Changes to a minibinder against a Brevibacterium McjB domain protein

The target was the microcin J25-processing protein McjB C-terminal domain-containing protein from Brevibacterium.

Target sequence: MVVPRPSFNGGIIRRVRTLVTIGSAKLLATRRPATIEKILRRVAVRCRPATAESSLSLRRDVEALSVTCAGEGCLPRSIAICLLSAQAGLRWPTWKTGVTLEPFRAHAWVECGDKPIGEPKDFRAGDYLVTIEIGAGRDW

Starting binder sequence: SEEKIAKGTKEAYDLFIAAGADSEAALEAAKEGFKEVMEEIEKSGKKLSEEEIRKKAFLATANYFIMIYAR

Predicted structure:
Amino acid sequence: MVVPRPSFNGGIIRRVRTLVTIGSAKLLATRRPATIEKILRRVAVRCRPATAESSLSLRRDVEALSVTCAGEGCLPRSIAICLLSAQAGLRWPTWKTGVTLEPFRAHAWVECGDKPIGEPKDFRAGDYLVTIEIGAGRDW
Amino acid sequence: SEEKIAKGTKEAYDLFIAAGADSEAALEAAKEGFKEVMEEIEKSGKKLSEEEIRKKAFLATANYFIMIYAR
């Protein structure tokens, strides 16, 4: 049984904006880690924390419009969610990257209130050595 | 110096290999992490302690590995 991708529930303008943002996230994901961090911190400094509900909705939109982001492309996926959140209302889920050692994994994801957004049920954020963490720059 | 940066990238490489990481990806990450820290130190002109350099090299390598693996 194949688990289907989410369907996109926006009009054409939102679809184009989301596609452009996904493309920007994919391009940024090819840059140096220091460049990615610098750009994302620059955006996040203007933002307040996002809600878990809005972040999950954006994740679904990104997965609906990009096969890479629905699958193995966790780095561009996580970046796209953050950029869309900032565009939608200056909101920012905490962006994280990290590695585990047993077994070895590398991952990029977002959190709201220390809860990972849209990750599998067995995802253990506590197992990761977090290498980059970018939270919203403004409180309430 | 270059020697201290290489030590930090090697420490990350060895750790990732021991944890079961793909050797080609770990080597690429070590190479890119080394280059990044070299460029950063040369550009900034800052004098860093040996420990700070090794830590920077380790984290840069880990981040490059994430980029390779998660892209």
């Amino acid at each position: 049984m194949v688990v289907p991708r989410p369907s996109f529930n926006g009009g054409i303008i939102r679809r184009v904006r989301t596609l452009v943002t996904i493309g920007s996230a994919k391009l940024l994901a090819t840059r140096r880690p220091a460049t990615i961090e610098k750009i994302l911190r620059r955006v996040a400094v203007r933002c307040r924390p996002a809600t878990a509900e809005s972040s999950l909705s954006l994740r679904r939109d990104v997965e609906a419009l990009s096969v890479t982001c629905a699958g193995e492309g966790c780095l561009p996926r996580s970046i796209a969610i953050c950029l869309l959140s900032a565009q939608a209302g200056l909101r920012w889920p905490t962006w994280k990257t990290g590695v585990t050692l047993e077994p070895f994994r590398a991952h990029a994801w977002v959190e709201c209130g220390d809860k990972p957004i849209g990750e599998p049920k067995d995802f253990r954020a506590g197992d990761y050595l977090v290498t980059i963490e970018i939270g919203a720059g403004r409180d309430w | 110096s270059e020697e201290k940066i290489a030590k930090g990238t090697k420490e990350a490489y060895d750790l990732f290999i021991a944890a079961g990481a793909d050797s080609e990806a770990a080597l690429e990450a070590a190479k890119e992490g080394f280059k990044e820290v070299m460029e950063e130190i040369e550009k900034s002109g800052k004098k860093l302690s040996e420990e700070e350099i090794r830590k920077k090299a380790f984290l840069a390598t880990a981040n490059y590995f994430i980029m390779i693996y998660a892209r």

All structures and binding outcomes described here were computed, not measured.

The first candidate changed the binder's C-terminal residue, Arg71→Gln. The arginine had hydrogen-bonded to the backbone of target Ala29 and rested against Thr30. The change was predicted to be strongly advantageous and became the running best. Glutamine kept the hydrogen bond and lay against Ala29 itself, while binder Phe58, Leu59 and Ala62 gained contacts with target Leu129, Thr131 and Val99, respectively. A shorter, neutral side chain may have suited the neighborhood of target Arg31 and Arg32 better.

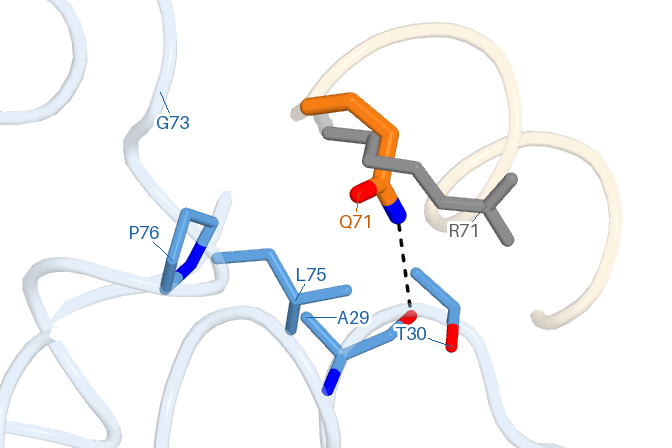
Arg71→Gln near target Ala29 and Thr30, with the old side chain gray, the new one orange and target residues blue. Each close-up shows one of several predicted models, with close polar atoms joined by dashes; the discussion ignores those that don't recur across predictions.

Next came Ala19→Gly in binder helix 1, where alanine had touched target Leu101 and Phe104. This was also predicted to be highly advantageous, and it was carried forward. Gly19 formed a main-chain hydrogen bond with the backbone of Phe104, and binder Leu15 and Phe58 reached Leu101. Removing the methyl group probably let the two backbones approach.

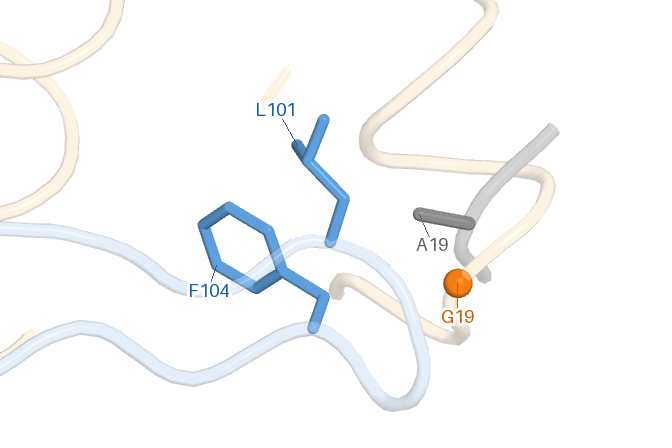
Ala19→Gly beside target Leu101 and Phe104.

Phe16→Glu/Ile66→Met altered two binder helices. Phe16, in helix 1, had contacted target Leu101 and Phe104; Ile66, in helix 3, had covered target strand residues Thr97, Gly98, Val99 and Ala106. The pair was predicted to be severely damaging, and no reliable binding mode emerged. A charge against a hydrophobic loop or a longer, more flexible chain on the strands could have been responsible.

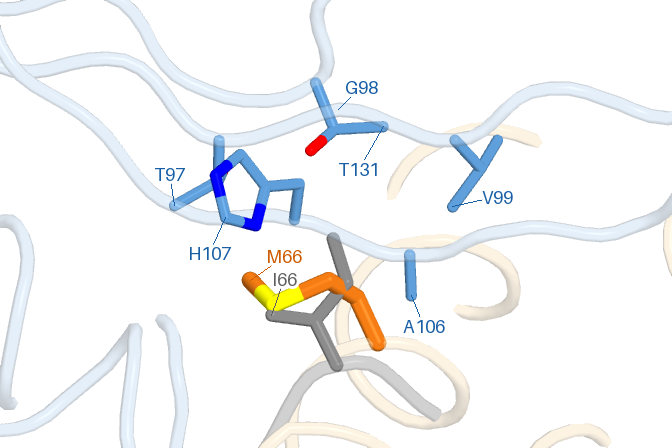
Ile66→Met with target Thr97, Gly98, Val99 and Ala106.

Ala62→Trp replaced a helix 3 residue that sat against target Val99. The prediction was strongly damaging, with the binder no longer confidently placed. The indole ring presumably needed more room than existed between the helix and the target's strands.

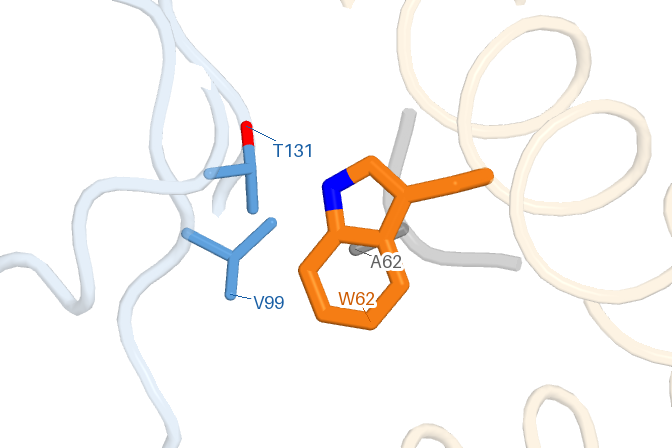
Ala62→Trp facing target Val99 and Thr131.

In the binder's C-terminal loop, Ala70→Val changed a residue that touched target Leu75 and shared a backbone hydrogen bond with it. Valine was predicted to be very damaging. It kept those interactions and added target Cys74 and Ala106, but binder Phe58, Ala62 and Phe65 lost their respective contacts with target Leu101, Val99 and Ala106. Branching so near the backbone may have shifted helix 3.

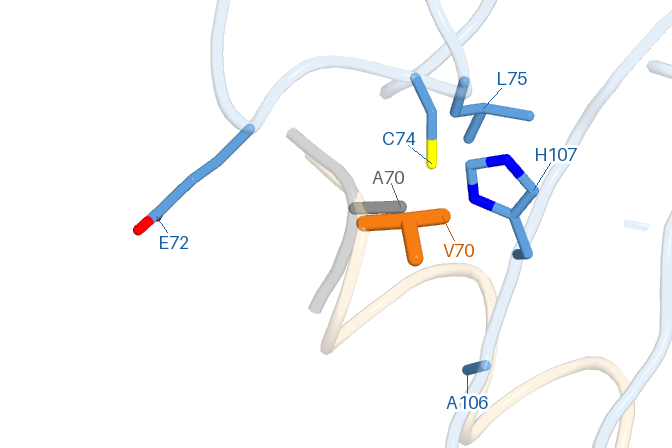
Ala70→Val among target Cys74, Leu75 and Ala106.

The following candidate was Met67→Gln/Gln71→Tyr. Met67, in helix 3, had only grazed target residues Ala29 through Pro33 and Leu75, while Gln71 hydrogen-bonded to Ala29. The combination was predicted to be damaging and was dropped. Gln67 bonded to the target backbone at Ala29 and Arg31, and Tyr71 to that of Lys26, its side chain also meeting Ala29, Thr30 and Pro76. The same helix 3 contacts disappeared as with Val70, so local gains may have cost fit elsewhere, though neither change could be blamed alone.

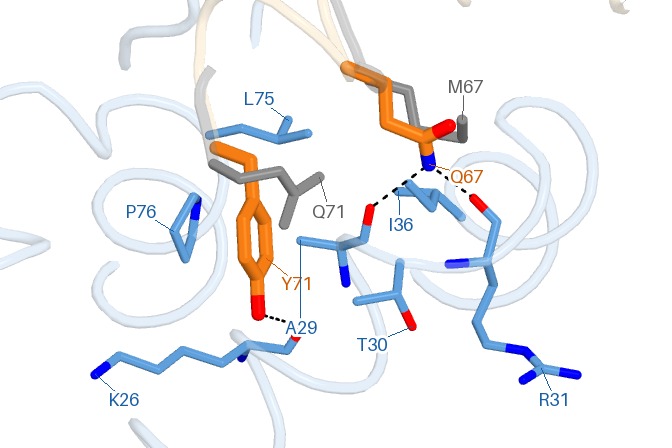
Met67→Gln/Gln71→Tyr with target Lys26, Ala29, Thr30, Arg31 and Pro76.

Asn63→Ser/Gln71→Trp again replaced the residue bonded to target Ala29, along with an asparagine in helix 3 that hydrogen-bonded to target Thr131 and touched Pro33 and Ile132. Predicted to be severely damaging, the pair yielded no trustworthy complex. Serine may have been too short to reach Thr131, or tryptophan too bulky for the terminus.

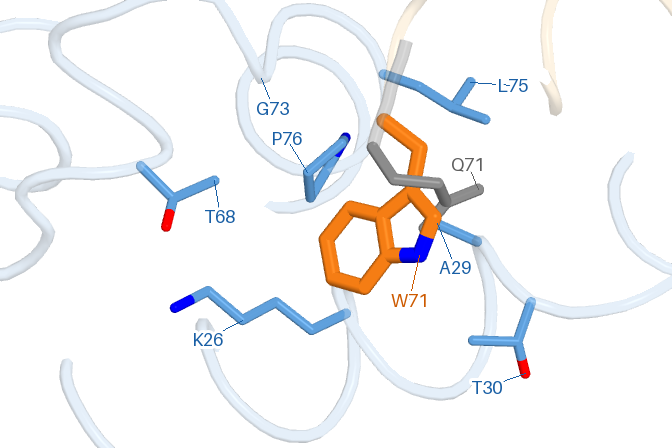
Gln71→Trp near target Lys26, Ala29, Thr30 and Pro76.

Ala70→Glu returned to the binder alanine beside target Leu75. It was predicted to be highly damaging, and the binder's placement became uncertain. A carboxylate was plausibly hard to accommodate near the target's nonpolar Leu75 and acidic Glu72.

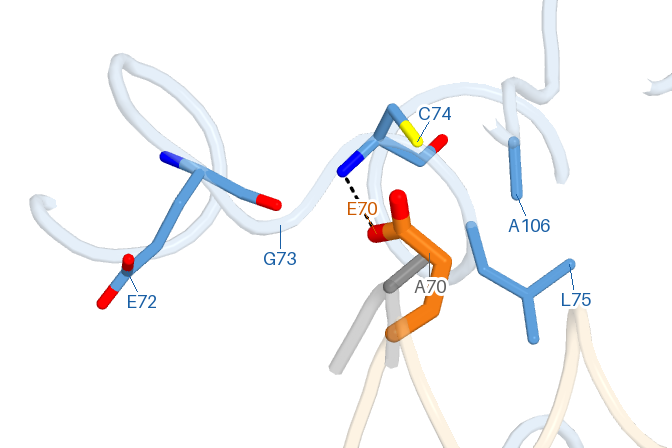
Ala70→Glu near target Glu72, Cys74 and Leu75.

In Leu15→Ile/Ile66→Val, the helix 1 leucine had touched target Leu101, and Ile66 had spanned target Thr97 to Val99 and Ala106. Together the changes were predicted to be damaging. Ile15 still met Leu101, but Val66 retained only Thr97. Reduced coverage of the strands seemed the likelier cause, although it was not tested separately.

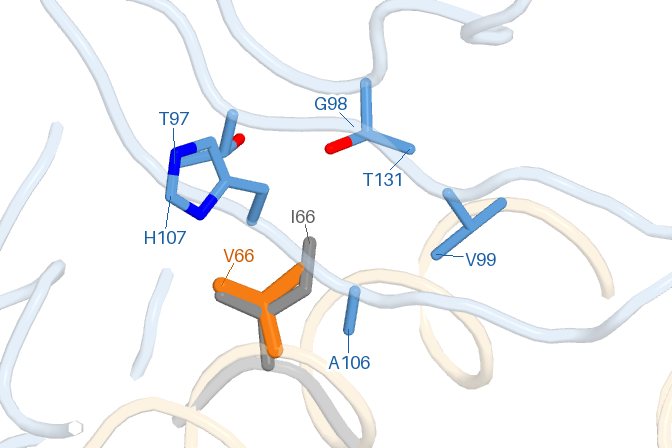
Ile66→Val with target Thr97, Gly98, Val99 and Ala106.

Asn63→His changed only the binder residue that bonded to target Thr131 and contacted Pro33 and Ile132. The predicted effect was strongly damaging. Histidine kept both nonpolar neighbors but lost the hydrogen bond. Consistent with the serine-containing pair, this suggested that the site depended on the reach and geometry of the asparagine amide.

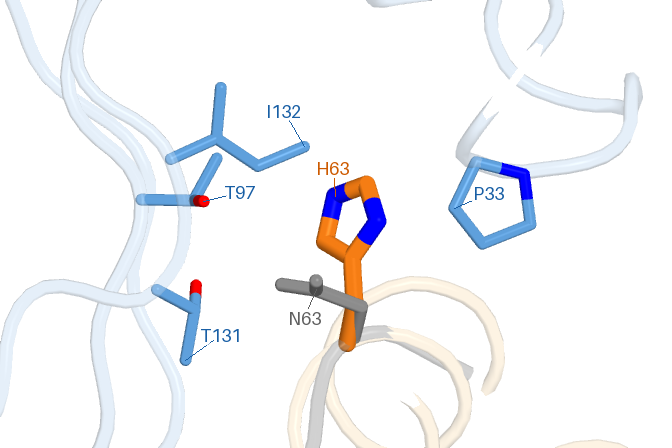
Asn63→His among target Pro33, Thr131 and Ile132.

Phe58→Tyr/Met67→Gln made two changes in helix 3, where Phe58 had lain against target Leu101 and Leu129 and Met67 had loosely brushed target Ala29 through Pro33 and Leu75. This candidate was predicted to be advantageous and became the running best. Tyr58 kept only Leu129, while Gln67 hydrogen-bonded to the backbone of Ala29 and Thr30 and settled against Pro33 and Leu75. An amide satisfying the target's backbone groups was a plausible source of the gain, which would implicate Tyr71 in the earlier Gln67 pair, but no single change established this.

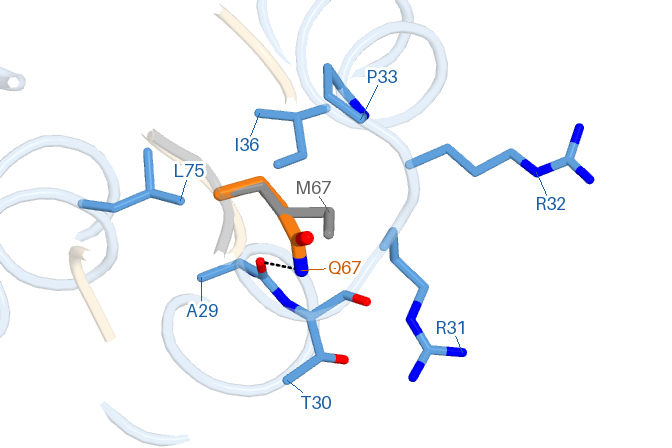
Met67→Gln beside target Ala29, Thr30, Pro33 and Leu75.

On this background, Ala70→Phe replaced an alanine whose only remaining contact was its backbone hydrogen bond to target Leu75. It was predicted to be tolerated, with no real gain, and was not kept. The bond survived and the ring reached target Cys74 and Ala106, while binder Ile66 lost target Val99. Size alone thus seemed unlikely to explain the valine and glutamate results, although those came from an earlier running best.

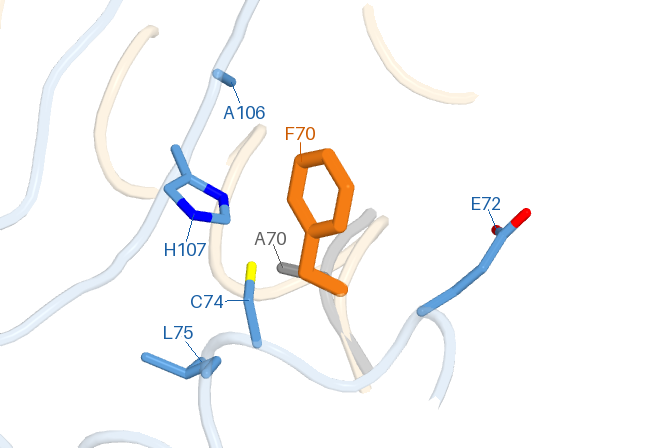
Ala70→Phe among target Cys74, Leu75 and Ala106.

Phe65→Tyr added a hydroxyl to a helix 3 ring that contacted target Phe104 and Ala106. The change was predicted to be neutral, and the running best stood. Tyrosine kept both contacts, suggesting that the shared ring was what mattered.

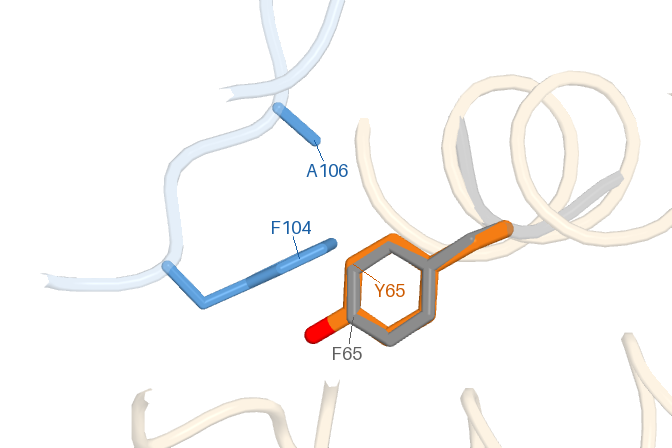
Phe65→Tyr against target Phe104 and Ala106.

Ala6→Glu fell at a helix 1 position with no persistent target contact. It was predicted to be tolerated, without benefit, and was left behind. Glutamate found no steady partner either, probably because it lay outside the interface.

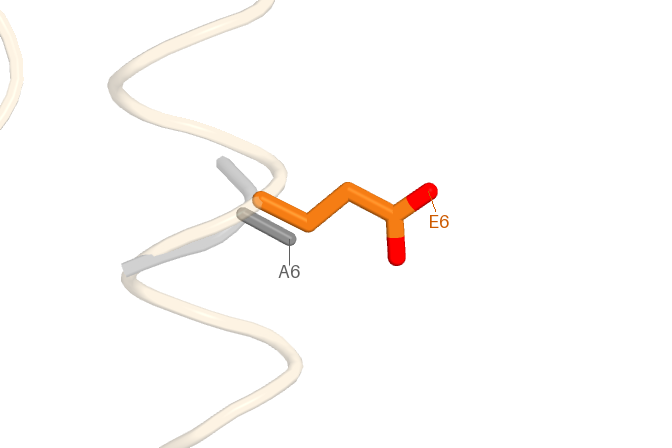
Ala6→Glu, with no target residue close enough to be drawn.

Ala62→Lys revisited the small binder residue against target Val99. Lysine was predicted to be severely damaging. It contacted target Thr131 instead, and binder Phe16, Ala21 and Tyr58 lost target Leu101, Phe104 and Leu129, respectively. As with tryptophan, a large side chain apparently could not fit without disturbing the interface.

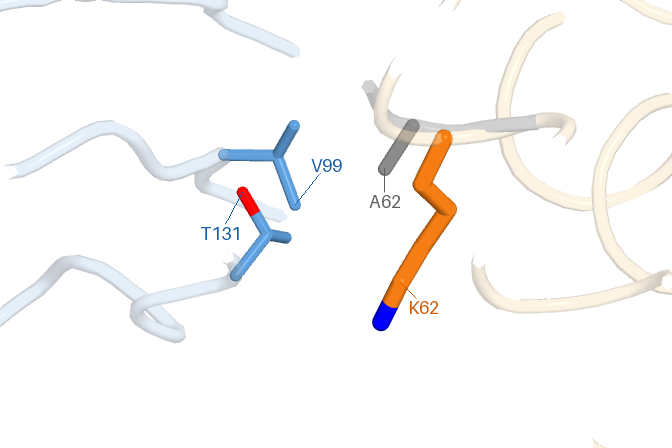
Ala62→Lys facing target Val99 and Thr131.

Ala21→Thr changed a residue in the loop after binder helix 1 that touched target Phe104. A strongly damaging effect was predicted. Threonine still touched Phe104 and no other contacts changed, so they did not explain the result.

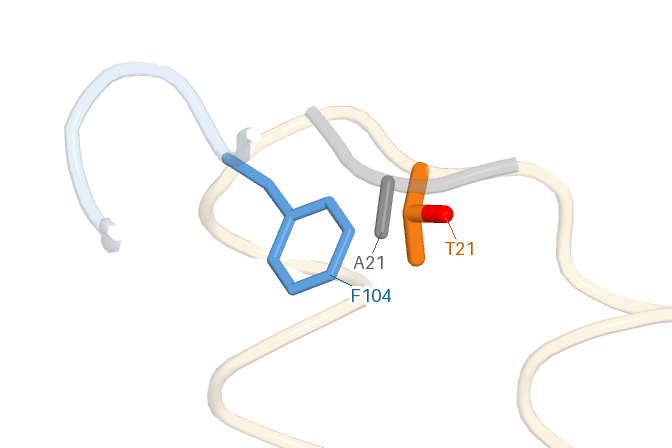
Ala21→Thr beside target Phe104.

Phe65→Tyr/Ala70→Phe combined changes to the ring against target Phe104 and Ala106 and the alanine bonded to target Leu75. The pair was predicted to be tolerated, about level with the running best, and was not adopted. Tyr65 kept its contacts, Phe70 met target Cys74 and Ala106, and binder Ile66 again lost target Val99. The Leu75 hydrogen bond also disappeared, perhaps offset by the added ring contacts.

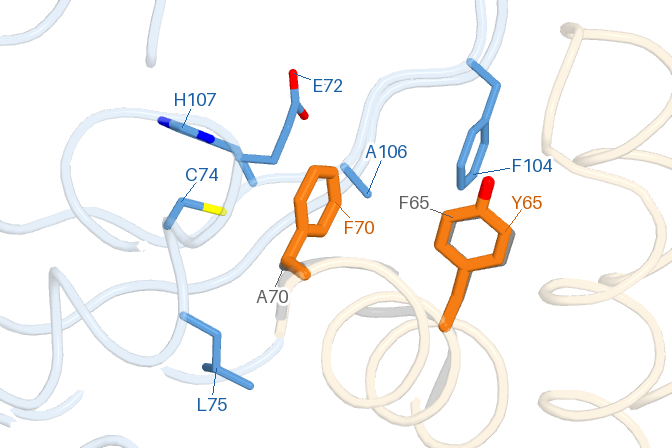
Phe65→Tyr/Ala70→Phe with target Cys74, Leu75, Phe104 and Ala106.

The best design overall carried Ala19→Gly/Phe58→Tyr/Met67→Gln/Arg71→Gln. It had a confidently modelled interface and was predicted to bind far better than the starting design.

Final binder sequence: SEEKIAKGTKEAYDLFIAGGADSEAALEAAKEGFKEVMEEIEKSGKKLSEEEIRKKAYLATANYFIQIYAQ

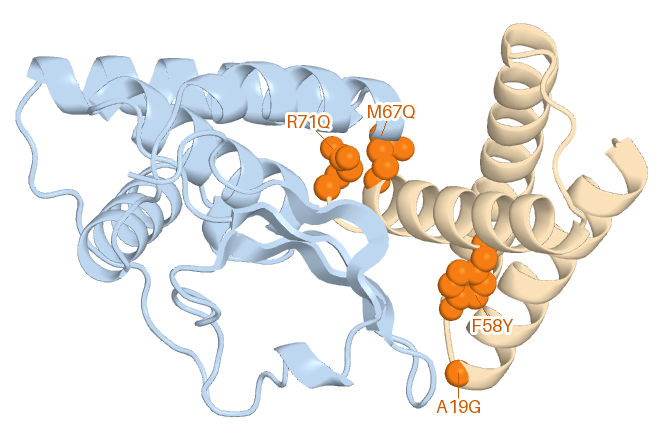
The final complex, with the target pale blue, the binder pale orange and side chains that differ from the start as orange spheres.

The predictions favored a binder that met the target's Leu101 and Phe104 loop with hydrophobic side chains at 15 and 16, either phenylalanine or tyrosine at 65, alanine at 21, and glycine at 19 for a backbone hydrogen bond. Along the target's strands, they favored binder helix 3 presenting a small Ala62, Asn63 bonded to target Thr131, and Ile66 for broad nonpolar coverage, supported by Tyr58 and Leu59. Near the target backbone at Ala29 and Thr30, they favored neutral amides at binder positions 67 and 71, with the evidence cleanest for 71. They disfavored bulk at 62, histidine at 63, threonine at 21, and valine or glutamate at 70. On the weaker evidence of paired changes, they also argued against a charge at 16, serine at 63, methionine or valine at 66, and large aromatics at 71.